# Minibinder design against a helical patch of N-(5'-phosphoribosyl)anthranilate isomerase

A single tyrosine stands out among the leucines, cysteines and acidic side chains of a helical patch on N-(5'-phosphoribosyl)anthranilate isomerase from Bacillota. This patch is the target of a 73-residue minibinder. Nothing here is tested in an assay: all structures and effects on binding are model predictions.

Target sequence: MKIKICGLCREEEIAAVNEVQPDYIGFVFAQGSRRYVDPRRAALLKQGLSKEVAAVGVFTDAPLEQILQLVYGKVIDVVQLHGNETLEFAEDLKCCCDVPVVKAVSMTEDTYSRDIKRWEHSCVDYLLLDSGRGGTGTAFDYGRIGSPAKPFFLAGGLTPENVAEAARQVLPYAVDMSSGVETGGRKDKEKIEKAVRRIRDVERKIR

Starting binder: MSKEEFKELVELMKEAAKNDDFTVKFFRNRKGKYYILVYFKPTNAVKLEKLNEEEFKILKELAKELDEKRKKR

Backbone model:
């Protein structure tokens, strides 16, 4: 089972993940996000990233050329489509590069079941199932996920305290964490370390 | 594409053939759509253009001719 830490934008955060070794990190290129990182800054941060850690670019309805600039410039190793991108857009993207593509599906939309069915048969490599929950004490019903035909990232409201139980219940390809490993709006090395350790423990027990 | 856009693309390909910092690639998707991608490493600039079948054939032949000229230097 893999783990992704999303929303990195500072050099000390890169240093932390180089030490902890998650499988993925995320750079957010979506305009309006408080975690947005400028492409030039992301390129500098990527230069300091361990070669063993894959960089995921997170986009919301971005132009194809913008995504391809970051792929061909080696700023990102994986593309995450987190908007209202079409199947045709994903086909064009896969045609023009050979990196893995993740398509996010919002589990809070009434269409979530249909969206999973549509995207699980598409050219994308992974789904990301986004519960939309912050760590507010409201439980998400993981039973709604079913059994998607593609490997998927589980996202939304995950913390070092709940990630192991969510992982055991859902058995995703990966967990995706962002605010749940932050303190004061910044990535917290101790929380990241705990979360990664918890997922490595789950992986050993499942084997 | 327009005659002006095609001419600009031809001139870009000629420039790219003289400079190793460029990468030129041709793609065809599953639905029979054709593309040319021109990447310039120093700036990470990407130009992606949709082509019809005739344009694709013409530009691929030009790329072949430009490669042959480069080998003869």
């Amino acid at each position: 089972m893999k783990i992704k830490i999303c929303g990195l934008c500072r050099e000390e955060e890169i240093a932390a993940v180089n030490e902890v070794q998650p499988d993925y990190i995320g750079f957010v290129f979506a305009q309006g996000s408080r975690r947005y990182v400028d492409p030039r800054r992301a390129a500098l941060l990527k230069q300091g990233l361990s070669k063993e850690v894959a960089a995921v670019g997170v986009f919301t309805d971005a132009p194809l050329e913008q995504i391809l600039q970051l792929v061909y410039g080696k700023v990102i190793d994986v593309v995450q489509l987190h908007g209202n991108e079409t199947l045709e857009f994903a086909e064009d993207l896969k045609c023009c590069c050979d990196v893995p593509v993740v398509k996010a599906v919002s589990m809070t939309e009434d269409t979530y079941s249909r969206d999973i069915k549509r995207w699980e048969h598409s050219c994308v490599d992974y789904l990301l199932l986004d519960s939309g929950r912050g760590g507010t004490g409201t439980a998400f019903d993981y039973g709604r996920i079913g059994s998607p035909a593609k490997p998927f990232f589980l996202a939304g409201g995950l913390t070092p305290e709940n990630v192991a139980e969510a992982a055991r219940q859902v058995l995703p390809y990966a967990v995706d964490m962002s605010s749940g490993v932050e303190t004061g709006g910044r990535k917290d090395k101790e929380k990241i370390e705990k979360a990664v350790r918890r997922i490595r423990d789950v992986e050993r027990k499942i084997r | 594409m327009s005659k002006e856009e095609f001419k600009e693309l031809v001139e870009l390909m000629k420039e790219a053939a003289k400079n190793d910092d460029f990468t030129v690639k041709f793609f065809r998707n599953r639905k029979g759509k054709y593309y040319i991608l021109v990447y310039f490493k120093p700036t990470n600039a990407v130009k992606l253009e949709k082509l019809n079948e005739e344009e694709f054939k013409i530009l691929k032949e030009l790329a072949k001719e430009l490669d042959e000229k480069r080998k003869k230097r």

The binder faces the site with three strands and serves as the initial working design. Each trial modifies the working design and is compared with it. Below, residues numbered under 50 belong to the binder, and those over 60 to the target.

## Trial 1: R30N/K33I/V46S

R30N/K33I/V46S seems to diminish predicted affinity sharply. Originally, R30 and K33 form salt bridges with target E91 and E88, while V46 rests against L68 and Q69. The variant gives up two positive charges and a nonpolar side chain, but has no reliable pose to show which loss matters.

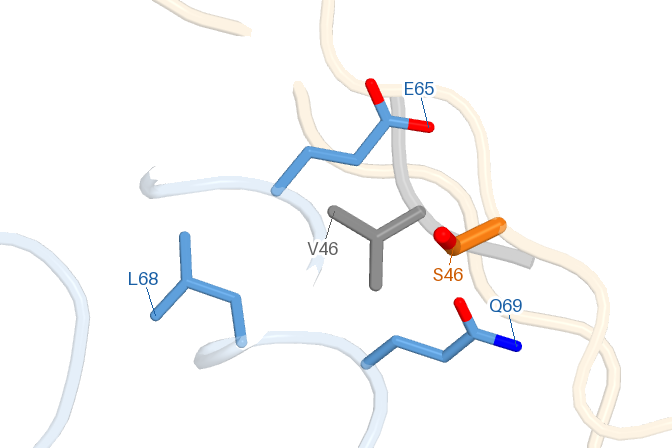
V46S near target E65, L68 and Q69, with the old side chain in gray, the new one in orange and target residues in blue. Each close-up shows one of several predicted models, with close polar atoms joined by dashes; the text follows the consensus of the predictions, so the two can differ.

## Trial 2: N29M/Y35R

Swap in N29M/Y35R and the design ends up a stronger predicted binder. On the first strand, methionine trades asparagine's hydrogen bond to target D92 for packing against it, and still touches C95. On the second, R35 keeps none of tyrosine's contacts with D92, C95 and C96, while L37 gains L68. Nonpolar packing may suit this cysteine-bearing surface, though neither replacement is isolated. Both enter the working design.

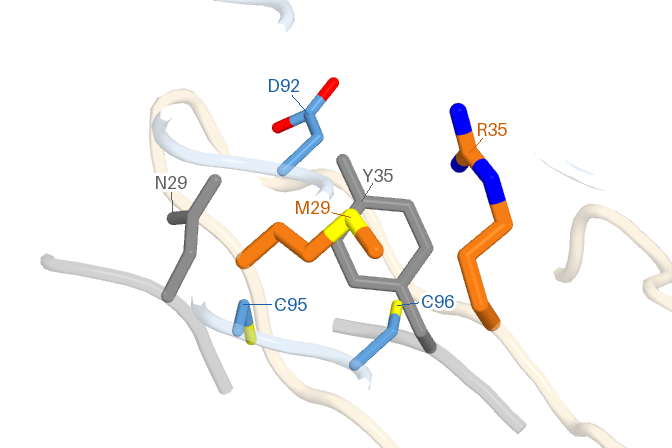
N29M/Y35R beside target D92, C95 and C96.

## Trial 3: M29K/N44I

If M29K/N44I is made, predicted binding is much poorer. Lysine puts a charge where methionine lies against target D92 and C95. N44 bonds to Q69 through its backbone, which isoleucine could also do in principle. The variant cannot be placed with confidence, so the cause stays open.

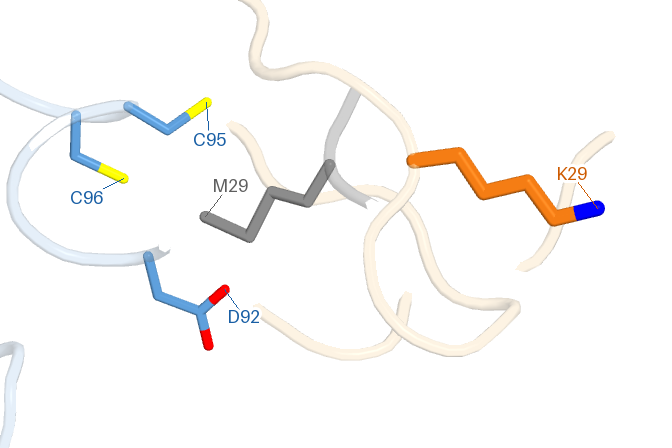
M29K near target D92, C95 and C96, with the variant laid onto the earlier design's pose.

## Trial 4: F27Y/R28M

The F27Y/R28M variant, modelled with the target, is seemingly a weaker binder. Y27 keeps phenylalanine's packing on target C95 and C96 and adds hydrogen bonds to Y72 and the C96 backbone. M28 loses arginine's glancing contact with C95. Elsewhere, L37 and L48 leave L68, and Y39 leaves G73, so the new bonds may come at the expense of packing.

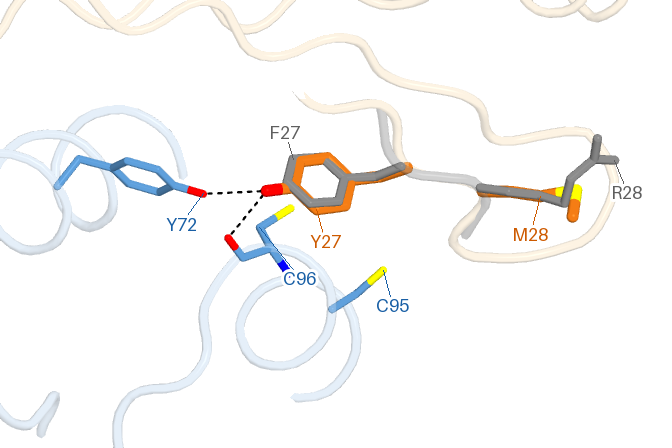
F27Y/R28M with target Y72, C95 and C96.

## Trial 5: Y39F/K47N

Y39F/K47N seems to cut predicted affinity severely. Y39 lies against target Y72 and G73 and bonds to the Y72 backbone, while K47 only grazes E65. The replacements remove a hydroxyl and a charge, but without a dependable pose the contacts cannot explain the drop.

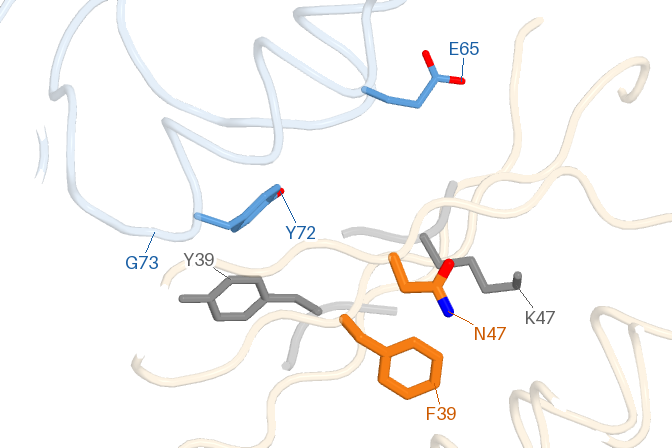
Y39F/K47N near target E65, Y72 and G73.

## Trial 6: K18E/M29N

Swap in K18E/M29N and the binder is predicted to be far weaker. Helical position 18 has no stable target contact in either form, which points to position 29, where a hydrogen bond to D92 replaces packing on D92 and C95. R35 takes over K33's salt bridges to E88 and D92, and K25 leaves Y72. Polar contacts appear to be a poor substitute for methionine's packing.

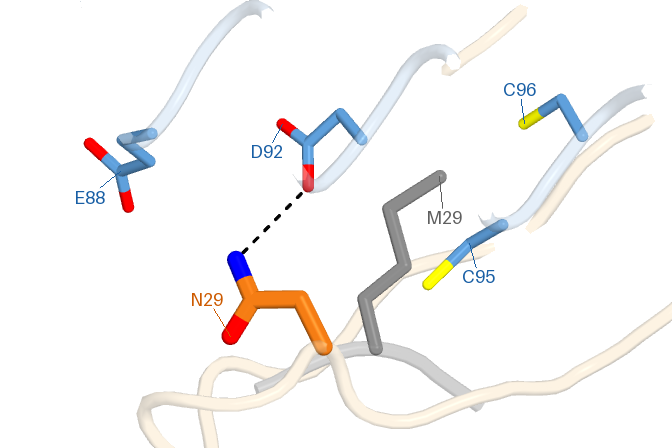
M29N among target E88, D92, C95 and C96.

## Trial 7: K31P/Y39W

If K31P/Y39W is made, binding is expected to be comparable. Proline drops loop residue K31's faint contact with target E88. W39 still packs on Y72 but loses G73 and the backbone hydrogen bond. New salt bridges from R30 to E88 and D92 may compensate. The working design is unchanged.

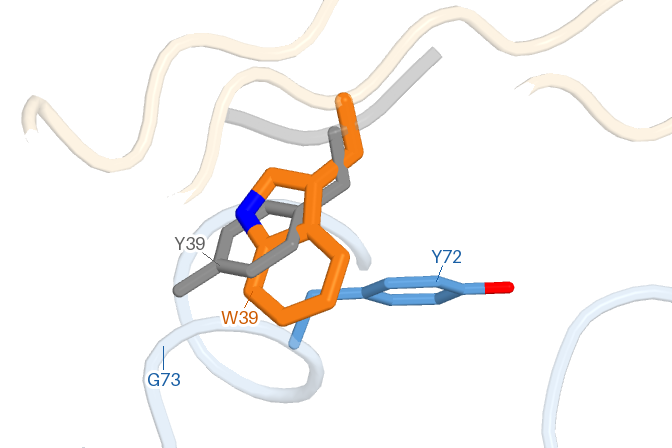
Y39W beside target Y72 and G73.

## Trial 8: K31I/V46S

The modelled K31I/V46S variant is seemingly a much weaker binder. I31 makes no lasting contact, and R30 gains the same salt bridges as in trial 7. On the third strand, valine packs on target E65 and Q69, but serine reaches only Q69. L37 also loses L68, and Y39 its hydrogen bond. Since losing K31 is tolerated in trial 7, the smaller, polar residue at 46 is the likelier cause.

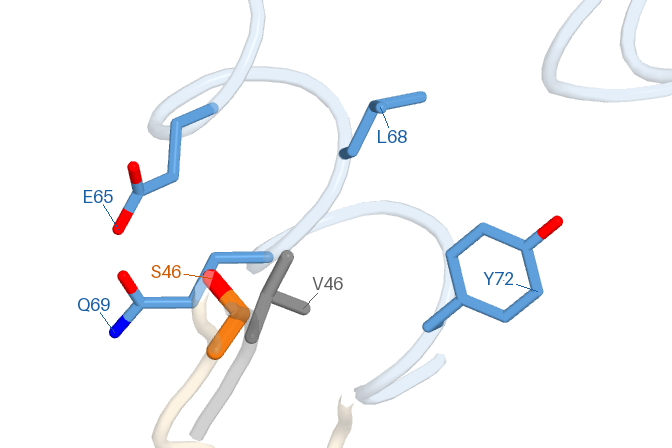
V46S with target E65, L68, Q69 and Y72.

## Trial 9: F26L/K31R

F26L/K31R seems to enhance predicted affinity. Position 26 has no regular target contact before or after. Where lysine only brushes target E88, R31 packs against it and forms a salt bridge, plausibly helped by arginine's longer reach. Y39's hydrogen bond to Y72 disappears, so it looks dispensable. Both replacements are carried forward.

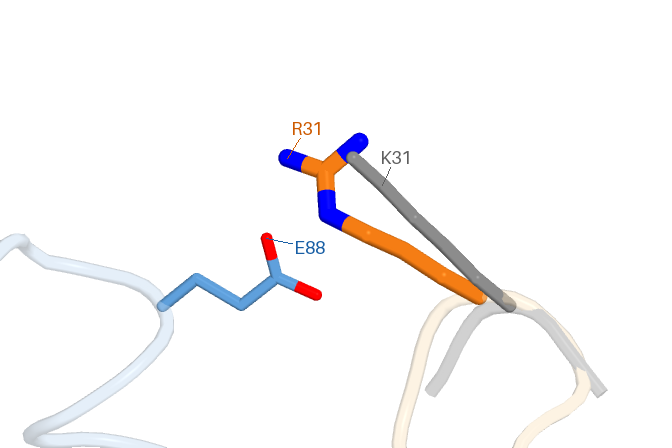
K31R beside target E88.

## Trial 10: F27W/M29N/N44Q

Swap in F27W/M29N/N44Q and predicted binding ends up far weaker. W27 keeps target C95 and C96 and adds D92, and Q44 preserves the backbone bond to Q69. N29 exchanges methionine's packing for a hydrogen bond to E88, while K25 loses Y72 and Y39 loses G73. The result echoes trial 6, although tryptophan's bulk may contribute.

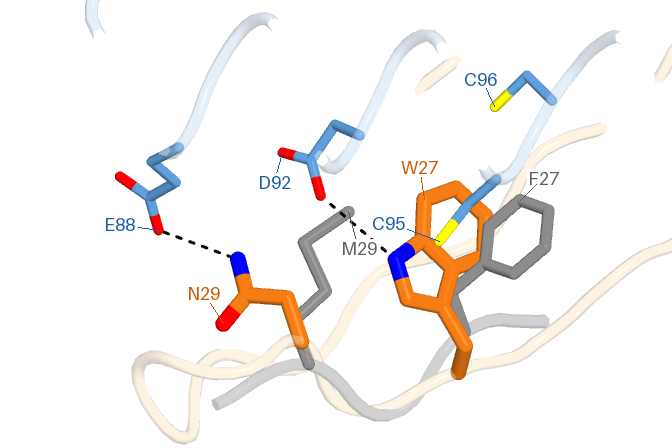
F27W/M29N near target E88, D92, C95 and C96, with the old binder laid onto the new pose.

## Trial 11: K25V/M29N

If K25V/M29N is made, modelled binding is much poorer. The short valine loses lysine's contact with target Y72, and N29 bonds to E88 and D92 instead of packing. R35 gains salt bridges as R30 and K33 lose theirs. Again, added polar contacts do not seem to repay lost packing.

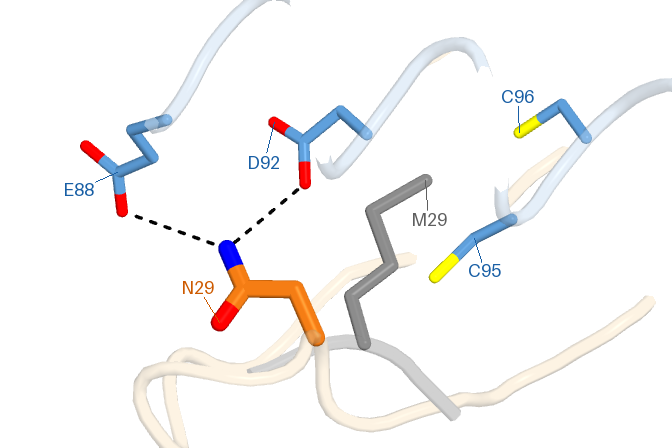
M29N with target E88, D92, C95 and C96.

## Trial 12: M29E/L48V

The M29E/L48V variant is, in the model, a far weaker binder. E29 still touches target C95 but brings a negative charge close to D92, probably causing repulsion. V48 keeps the backbone bond to E65 and packs there, but lacks leucine's contact with L64. K25, R30 and R31 also lose packing.

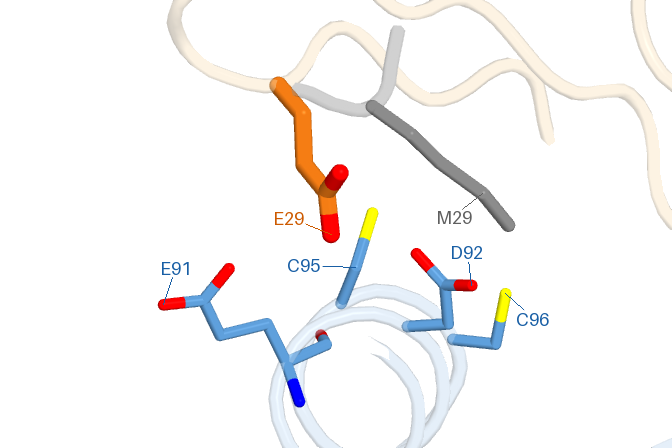
M29E near target E91, D92, C95 and C96.

## Trial 13: K25F/F27N/V46Y

K25F/F27N/V46Y seems to diminish computed affinity greatly. It puts rings where K25 meets target Y72 and V46 meets L68 and Q69, and removes the ring lying on C95 and C96. Crowding or lost packing could be responsible, but no credible pose emerges to decide.

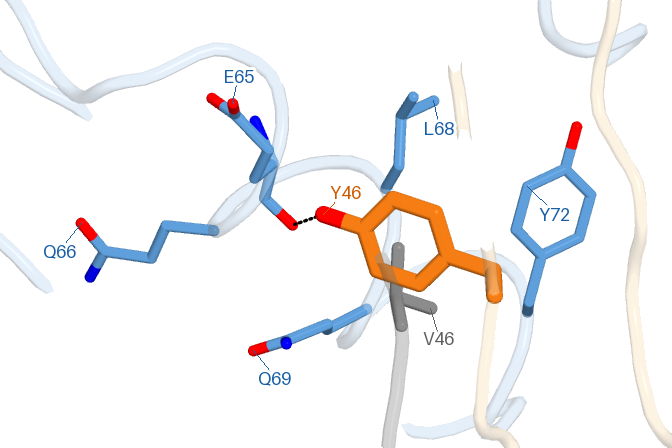
V46Y near target E65, Q66, L68, Q69 and Y72.

## Trial 14: R31K/K33E

Swap in R31K/K33E and the expected result is a weaker binder. R31's salt bridge to target E88 and K33's bridges to E88 and D92 all vanish, and neither new residue holds a contact. M29 gains C96, which apparently cannot offset the lost charge pairing.

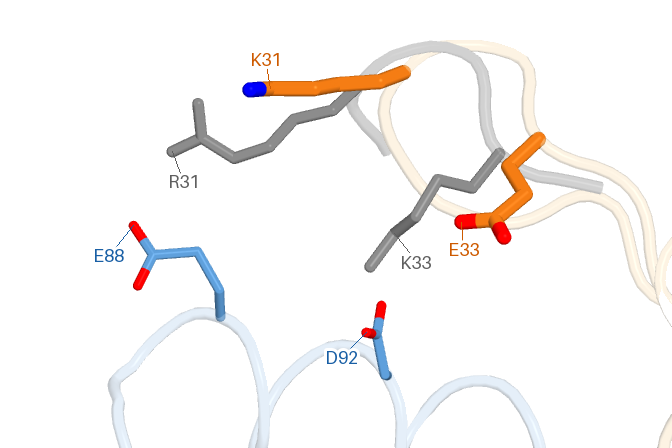
R31K/K33E beside target E88 and D92.

## Trial 15: K33E/Y39W

If K33E/Y39W is made, binding is predicted to be poorer. E33 replaces the salt bridges with a like charge near target D92. W39 keeps Y72 but loses G73, while N44 gains bonds to the Q69 and G73 backbones. Tryptophan is tolerated in trial 7, so the charge reversal is the stronger suspect.

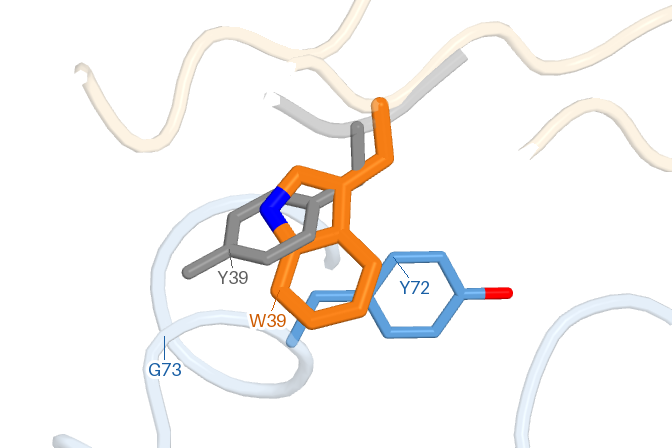
Y39W with target Y72 and G73.

## Trial 16: R30T/L37F/Y39F

The R30T/L37F/Y39F variant, modelled in the complex, is seemingly a stronger binder. T30 gives up the salt bridge to target E91 but still packs there, and bonds to D92 through both side chain and backbone. F37 retains L68 and Y72, and F39 retains Y72 and G73, perhaps making a snugger aromatic setting for the target's tyrosine. T23 gains Y72 and M29 gains L64 and C96, while F27 loses C95, V46 loses L68, and L48 loses its backbone bond to E65.

No single replacement can be credited, but neither losing R30 (trial 1) nor Y39F (trial 5) is necessarily harmful. All three are kept.

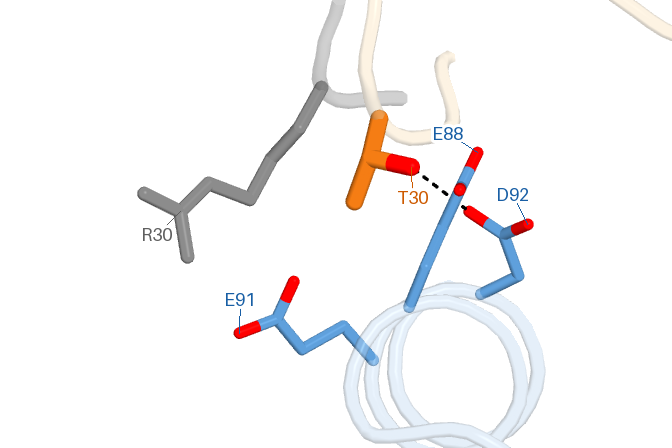
R30T beside target E88, E91 and D92.

## The final design

The best design carries F26L/N29M/R30T/K31R/Y35R/L37F/Y39F. It is predicted to bind far better than the start, with a confidently modelled interface.

Final binder: MSKEEFKELVELMKEAAKNDDFTVKLFRMTRGKYRIFVFFKPTNAVKLEKLNEEEFKILKELAKELDEKRKKR

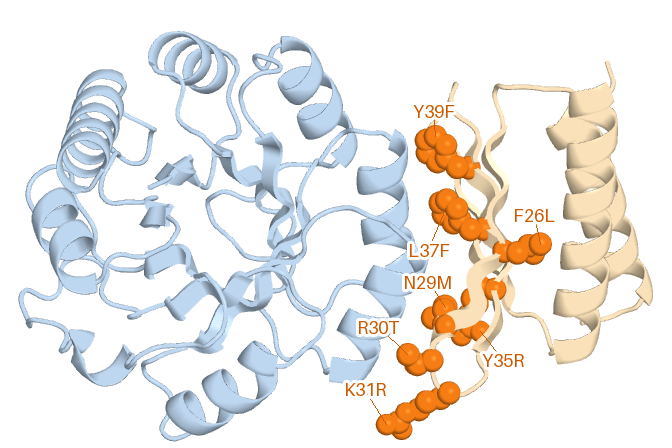
The final complex, with the target in pale blue, the binder in pale orange and side chains that differ from the start as orange spheres.

## What the target wants

The predictions favor nonpolar packing flanked by positive charge. On the binder, F37 and F39 join T23 around target Y72, F27 covers C96, and M29 spans L64, D92 and C96. The aliphatic V46 and L48 lie along the helix bearing L64 to Q69, where N44 adds a backbone bond. At the acidic edge, the predictions favor arginine at 31 and lysine at 33 against E88 and D92, while threonine can serve at 30.

They disfavor asparagine or a charged residue at 29, glutamate at 33, serine or tyrosine at 46, and hydrogen bonds gained at the cost of packing. Because every trial combines replacements, these preferences remain inferences, best supported where they recur, as at 29, 33 and 46.